User: The target is a YdhG-like domain-containing protein from Bacteroidota, possibly just one domain of it: MEIDQYINTLSETEQEVIRQFRKAITENDNTVSESFGKFMSNPNAISFNEQGVFKYGLTVAKNYISFHSLVIYTNPELMEELKLKLPKAKFQKGCINFKTLDEFPASVLAEHIQASSKIDFSPMINRYLKKK

The starting design is an 86-residue minibinder: GLKELGKELFAWLEEQAAAGKDDYTILLAFADRAKKILKAVAKKERKKYYQVIRKALVDHLGPHYAPLFLADYLARYGFDTDLYAN

Co-folded model of the target and the binder:
Amino acid sequence: MEIDQYINTLSETEQEVIRQFRKAITENDNTVSESFGKFMSNPNAISFNEQGVFKYGLTVAKNYISFHSLVIYTNPELMEELKLKLPKAKFQKGCINFKTLDEFPASVLAEHIQASSKIDFSPMINRYLKKK
Amino acid sequence: GLKELGKELFAWLEEQAAAGKDDYTILLAFADRAKKILKAVAKKERKKYYQVIRKALVDHLGPHYAPLFLADYLARYGFDTDLYAN
């Protein structure tokens, strides 16, 4: 299934969040390529990969949308900045769960992705290539 | 033996998912179980056990994120997971 076909199966609210989030990621980090496939137990993830290594992800569950990031996983200061800006979102290690753009505005994501793009991801890329 | 351990760990992961637990809940509980297993084995055997444990996790949750979480969790408890990964 292609990404656009998948997005068309979502609710209108979910489609708008996903489209704005895809735009915020791709416009603010030029190192990533988009792909569609499995992320953990979810078969329908939109992933953004640097040199083939997972960096960010978007998943849609029954009751929430998730933004996933290996950058916030390895950089807790970025996570804490997001917590201050996103009081209604639920935070897990490396992941942010939310329902609407009011809970996680695309402008806040864009700003976060700009900061994330300045962090050298090569240590993570090398770690994944060694283990594969 | 190690083959039986890998099968038991994978079955346990599948059972947690069948019970309706979300991936991050399962991952945290699995990492704690892995910590207890590695503490119970001799230091020279920990690499072999870690690799079996890691494989069961990857088979269930895939190669992204989950194995990084496991390695980071165990490293916080003093296990040399970078050494074990080779």

Where does it sit?

Model: It covers the target's loop around M40, the stretch from Q92 to C95, and helical surfaces bearing L70, Y73, M124 and R127, next to K130 and K131. The binder faces them with helices 2, 3 and 4 and nearby loops. All structures and binding outcomes here are computed predictions, not measurements.

User: For round 1, state whether A71->D/A75->E is favourable or unfavourable for binding.

Model: Favourable, by a large predicted margin. Both alanines are on binder helix 4, with little or no hold on the target. D71 lies against target R127 and forms a salt bridge with K131, while E75 forms one with R127. Matching this basic patch with acids probably explains the gain, though neither substitution is tested alone. The variant becomes the running best.

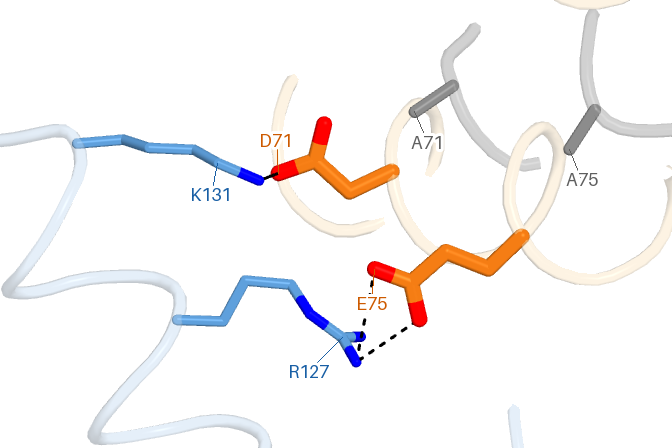
A71->D/A75->E beside target R127 and K131, with old side chains gray, new ones orange and target residues blue. Throughout, dashed lines are the polar contacts of just the one model drawn; the text follows the consensus of the predictions, so the two can differ.

User: In round 2, is the F69->V variant a stronger binder?

Model: Yes, it is predicted to be stronger. On binder helix 4, F69 touches target Y73 and K93, and its backbone hydrogen-bonds to that tyrosine. Valine keeps only the packing against Y73. A smaller side chain may fit more easily, but the local contacts don't explain the gain. V69 is carried forward.

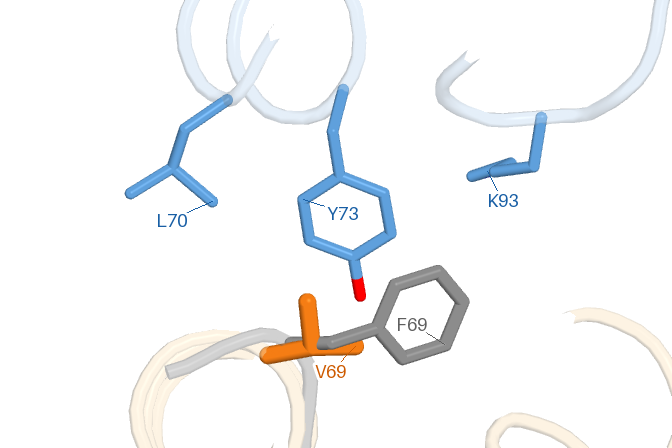
F69->V with target L70, Y73 and K93.

User: In round 3, does L28->F/H60->Y weaken binding?

Model: No, predicted binding looks unaffected. On binder helix 2, L28 touches target K93, and phenylalanine reaches target Y73 as well. On helix 3, H60 has no steady contact, and tyrosine only grazes target K38. Meanwhile binder N86 loses hydrogen bonds to the target's tail. The running best stays as it is.

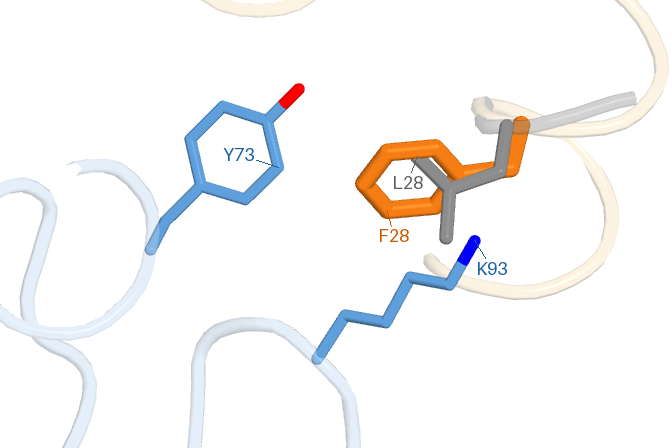
L28->F with target Y73 and K93.

User: Is round 4, I53->A/L61->W/D72->V, favourable or unfavourable?

Model: Favourable, in the prediction. On binder helix 3, position 53 has no steady contact either way, and W61 rests on target M40 as leucine does. On helix 4, V72 keeps the aspartate's contacts with target Y73 and M124 and adds T74. A nonpolar side chain plausibly suits those neighbours better than a charge, but this round cannot assign credit. All three substitutions enter the running best.

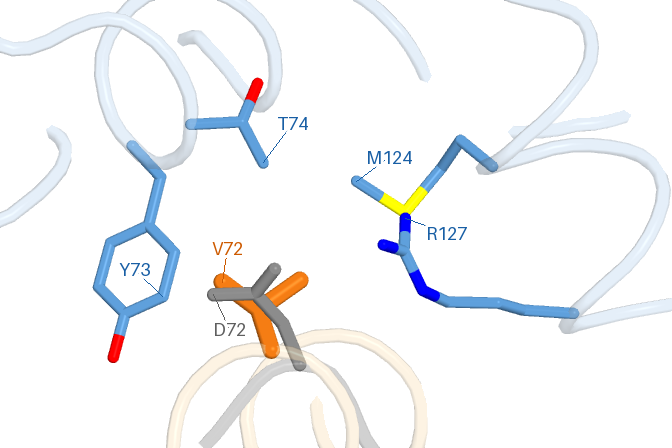
D72->V among target Y73, T74, M124 and R127.

User: Is the round 5 variant, Y50->I/L68->G/R76->G, a stronger binder?

Model: No, it is predicted to be weaker. Binder L68, on helix 4, nestles among target L70, M124, R127 and Y128, whereas glycine offers only a backbone hydrogen bond to Y128. Binder position 50 also loses its contact with target K131, and position 76 its hydrogen bond to the backbone of target Y73. Any of these losses could contribute, and the variant is set aside.

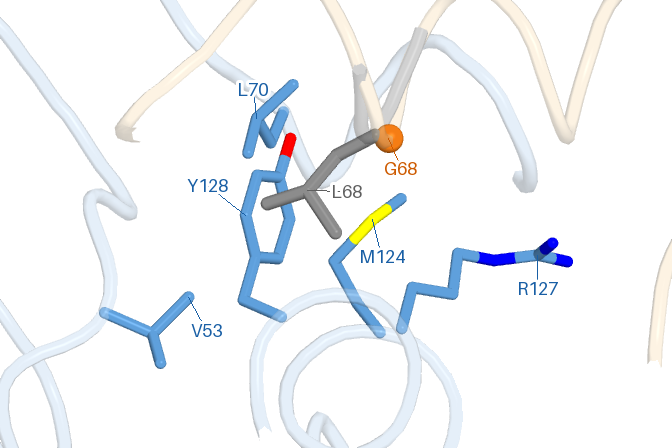
L68->G among target L70, M124, R127 and Y128.

User: Does L68->R/Y84->V weaken binding in round 6?

Model: Yes, predicted binding falls sharply. Binder R68 still touches target L70, M124 and Y128 but no longer R127. It puts a positive charge among largely nonpolar groups and near another arginine, which is probably costly. In the binder's closing loop, V84 gives up the tyrosine's faint contact with target K131, so it may share the blame. Neither is kept.

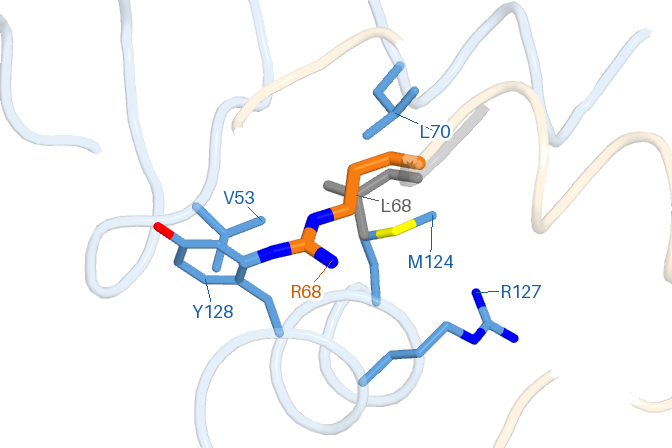
L68->R among target L70, M124, R127 and Y128.

User: For round 7, state whether W61->L is favourable or unfavourable.

Model: Neither; it looks neutral in the model. Both side chains lie against target M40, so leucine seems sufficient, which suggests that tryptophan contributes little to the gain in round 4. The running best retains W61.

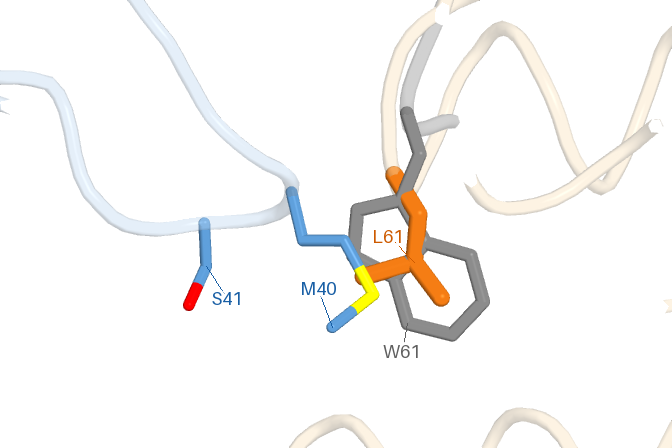
W61->L beside target M40 and S41.

User: In round 8, is Y65->M/V69->Y/A85->Y a stronger binder?

Model: No, it is predicted to be far weaker. Binder Y65, in the loop before helix 4, contacts target F39, M40, F54 and L70, and methionine loses L70. Binder Y69 adds target L70 to the valine's contact with Y73, while loop position 85 shifts from target K130 to K131. Losing the ring at 65 or restoring bulk at 69 may hurt, but the effects aren't separated. The running best is unchanged.

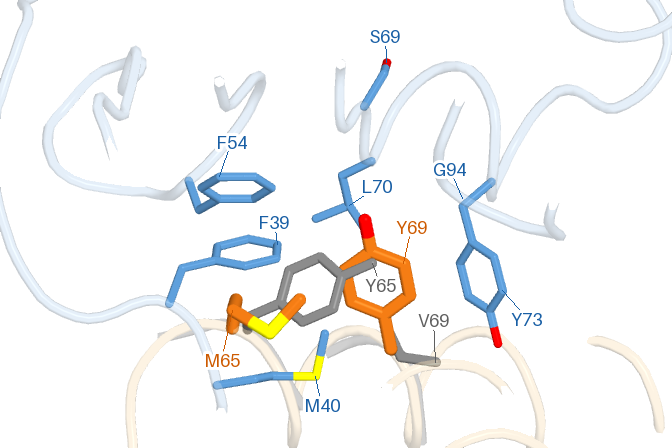
Y65->M/V69->Y with target F39, M40, F54, L70 and Y73.

User: Does round 9, E75->A/R76->Q, weaken binding?

Model: Yes, the computed loss is large. Binder A75 cannot make the glutamate's salt bridge to target R127, and Q76 drops the arginine's hydrogen bond to the backbone of target Y73. Neither new residue has a steady contact, so this part of helix 4 appears to lose its polar anchoring. E75 and R76 stay.

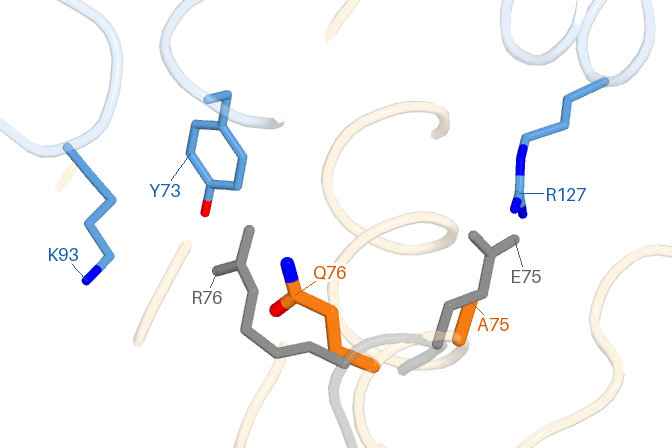
E75->A/R76->Q with target Y73, K93 and R127.

User: Is N86->Q favourable or unfavourable in round 10?

Model: Neither; the prediction is about level. N86, the binder's terminal residue, hydrogen-bonds to the backbone of target K130, K131 and K132, while glutamine makes no lasting contact. Binder D82 gains a salt bridge to target K131, which may compensate, or bonds between chain ends may simply be worth little. N86 remains.

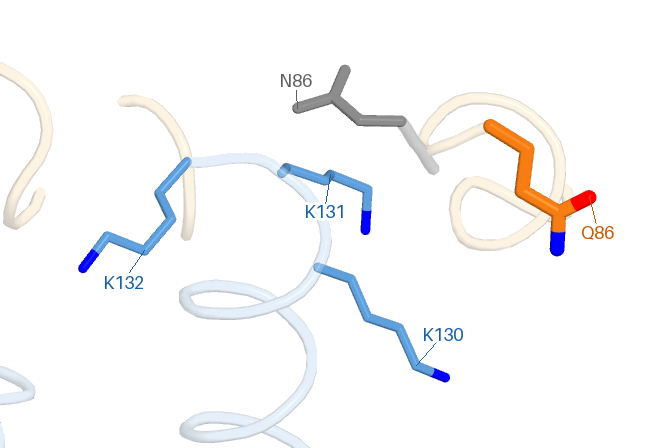
N86->Q near target K130, K131 and K132.

User: Is the D23->T/Y50->Q variant of round 11 a stronger binder?

Model: No, it is predicted to be much weaker, and its placement on the target is too uncertain to describe new contacts. In the running best, D23 on helix 2 touches target M40 and hydrogen-bonds to the side chain and backbone of S41, while Y50 on helix 3 leans on target K131. Disturbing either could be responsible. Both substitutions are dropped.

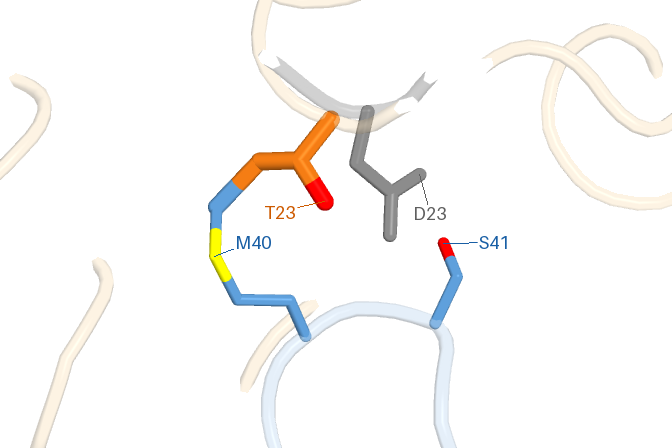
D23->T beside target M40 and S41.

User: In round 12, does L28->F alone weaken binding?

Model: No, it strengthens predicted binding. The binder's new ring keeps the leucine's contact with target K93 and extends to target Y73, probably adding useful aromatic packing. It makes the same contacts in the neutral round 3, where H60->Y or the different background may mask a benefit. F28 joins the running best.

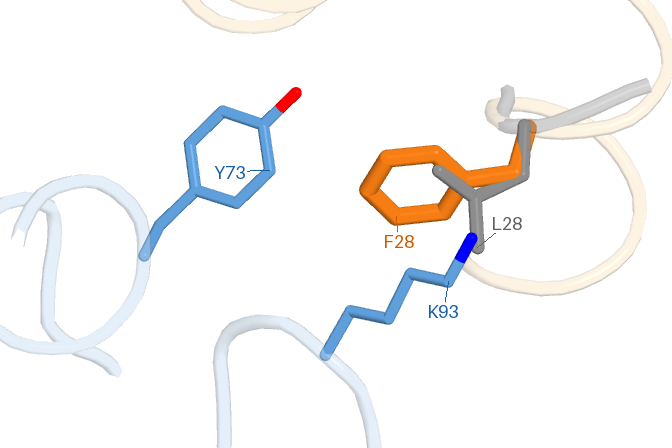
L28->F beside target Y73 and K93.

User: For round 13, state whether Y24->E/V72->Q/N86->D is favourable or unfavourable.

Model: Unfavourable, as modelled. Binder Y24, on helix 2, fits against target M40, H68, Q92, G94 and C95, hydrogen-bonding to H68 and the G94 backbone. Glutamate retains only the contacts with Q92 and C95. Binder Q72 trades packing against target R127 for a hydrogen bond, and D86 just brushes target K130. The missing tyrosine is a plausible cause, though not an isolated one. None is carried forward.

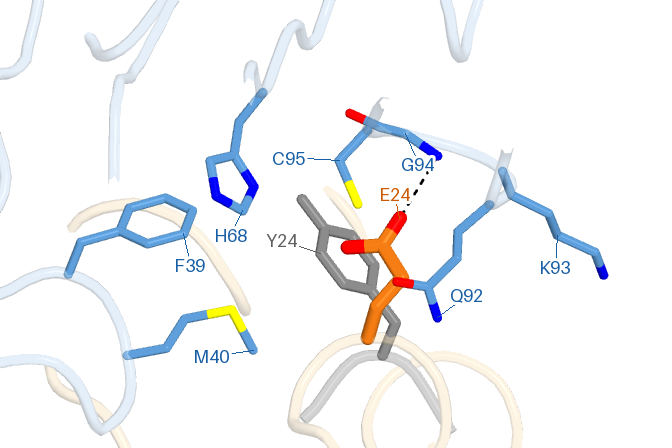
Y24->E among target M40, H68, Q92, G94 and C95.

User: Is R54->W/N86->W a stronger binder in round 14?

Model: No, it is expected to bind more weakly. Binder R54, on helix 3, and N86 both hydrogen-bond to the backbone of the target's tail. The tryptophans still touch target K131 but make none of those bonds. Since round 10 tolerates losing the N86 bonds, the change at 54 or the added bulk seems the likelier cause. The running best stands.

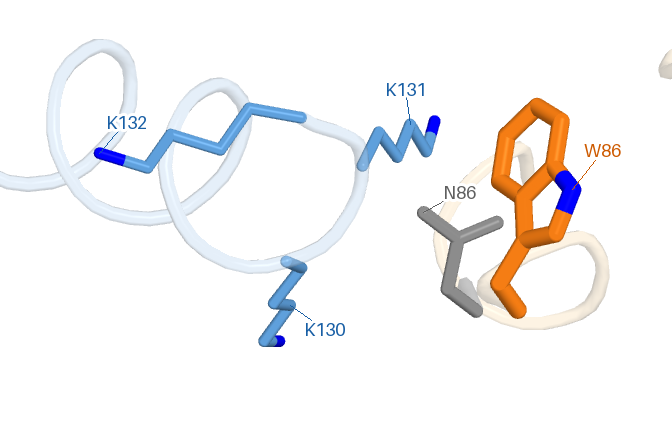
N86->W near target K130, K131 and K132.

User: Does W61->L/L68->P weaken binding in round 15?

Model: Yes, the prediction says it does. Binder L61 still meets target M40 and is neutral alone in round 7, which points to the proline. P68 keeps target L70, M124 and Y128 but loses R127, and its rigid ring may alter how helix 4 sits. The variant is set aside.

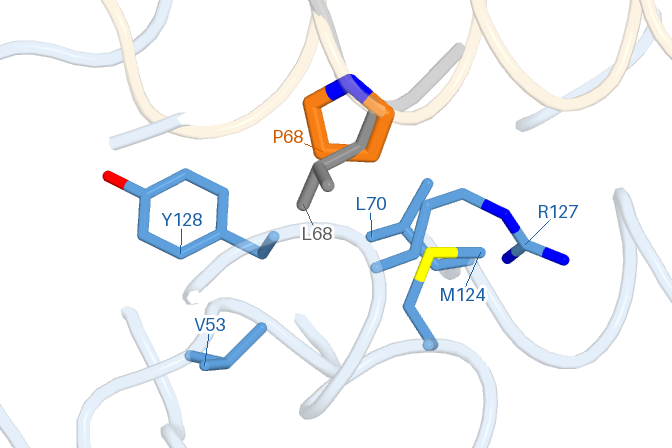
L68->P among target L70, M124, R127 and Y128.

User: In round 16, is the binder's L70->M favourable or unfavourable?

Model: Neither; it is computed to be neutral. Although this position is on helix 4, neither side chain holds a contact with the target, so exchanging similar nonpolar residues presumably changes little. The leucine stays.

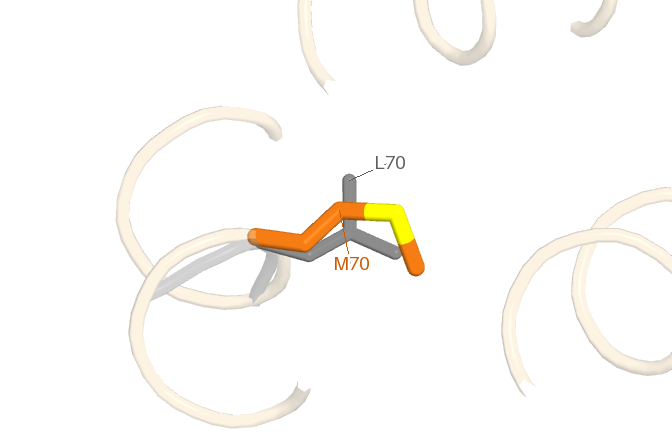
L70->M on the binder, with no target residue close enough to draw.

User: Is the round 17 variant, Y73->K/E75->N, a stronger binder?

Model: No, its predicted binding is far weaker. The backbone of binder Y73 hydrogen-bonds to the target's own Y73, which lysine hardly reaches. Binder N75 leaves only a glancing contact in place of the salt bridge to target R127. As in round 9, removing that acid accompanies a large loss, though again alongside another substitution. Neither is adopted.

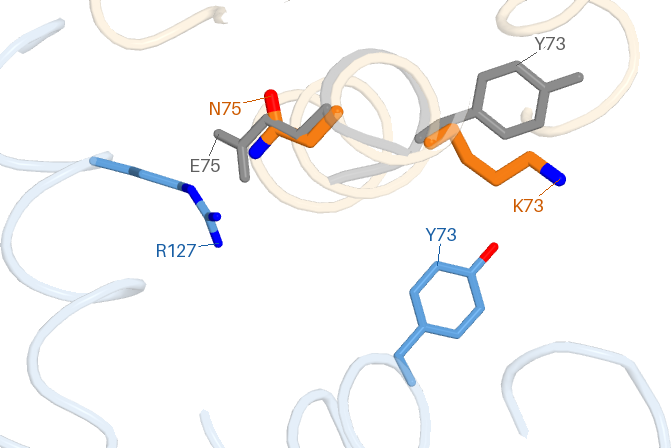
Y73->K/E75->N with target Y73 and R127.

User: In round 18, does W61->F weaken binding?

Model: No, modelled binding looks unaffected. Binder F61 sits against target M40 just as tryptophan and leucine do, suggesting that several sizeable nonpolar side chains serve equally well. The running best keeps W61.

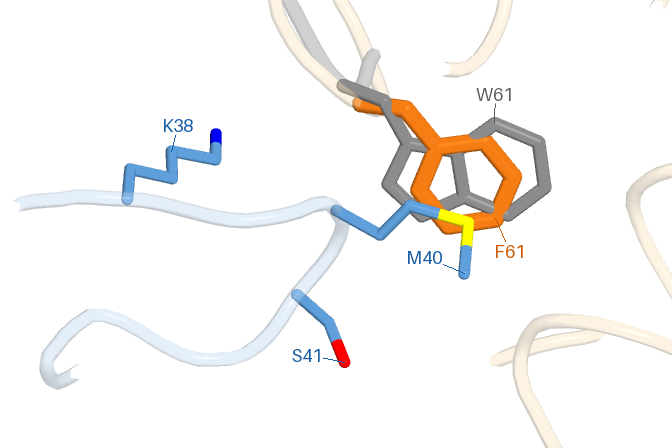
W61->F with target K38, M40 and S41.

User: Which design ranks highest overall?

Model: The round 12 variant, which carries L28->F/I53->A/L61->W/F69->V/A71->D/D72->V/A75->E. It is predicted to bind far better than the start, with a confidently modelled interface.

Its sequence is: GLKELGKELFAWLEEQAAAGKDDYTILFAFADRAKKILKAVAKKERKKYYQVARKALVDHWGPHYAPLVLDVYLERYGFDTDLYAN

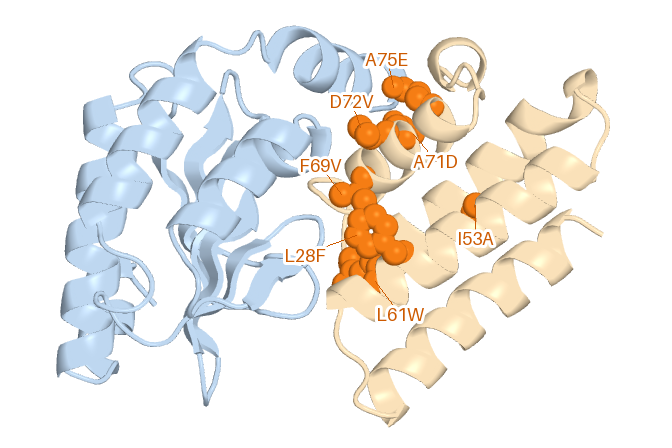
The whole final complex, with the target pale blue, the binder pale orange and side chains that differ from the start as orange spheres.

User: What does this target want from a binder?

Model: The predictions favour acids at binder positions 71 and 75, facing target K131 and R127, beside a nonpolar centre. That centre has leucine at 68 against target L70, M124 and Y128, with compact valines at 69 and 72 and phenylalanine at 28 around target Y73.

Toward target M40, they favour keeping binder D23 for its hydrogen bonds to S41, Y24 for its fit by H68 and G94, and Y65 against F39 and F54. Binder Y50, R54 and R76 also appear worth retaining. Much of this rests on grouped substitutions, so the individual shares are uncertain.

There is latitude at binder position 61, where leucine, phenylalanine and tryptophan perform alike, and for conservative changes at 70 and 86. The predictions disfavour variants that put glycine, proline or arginine at 68, place a bulky ring at 69, remove the acid at 23 or 75, or replace the tyrosine at 24 or 65.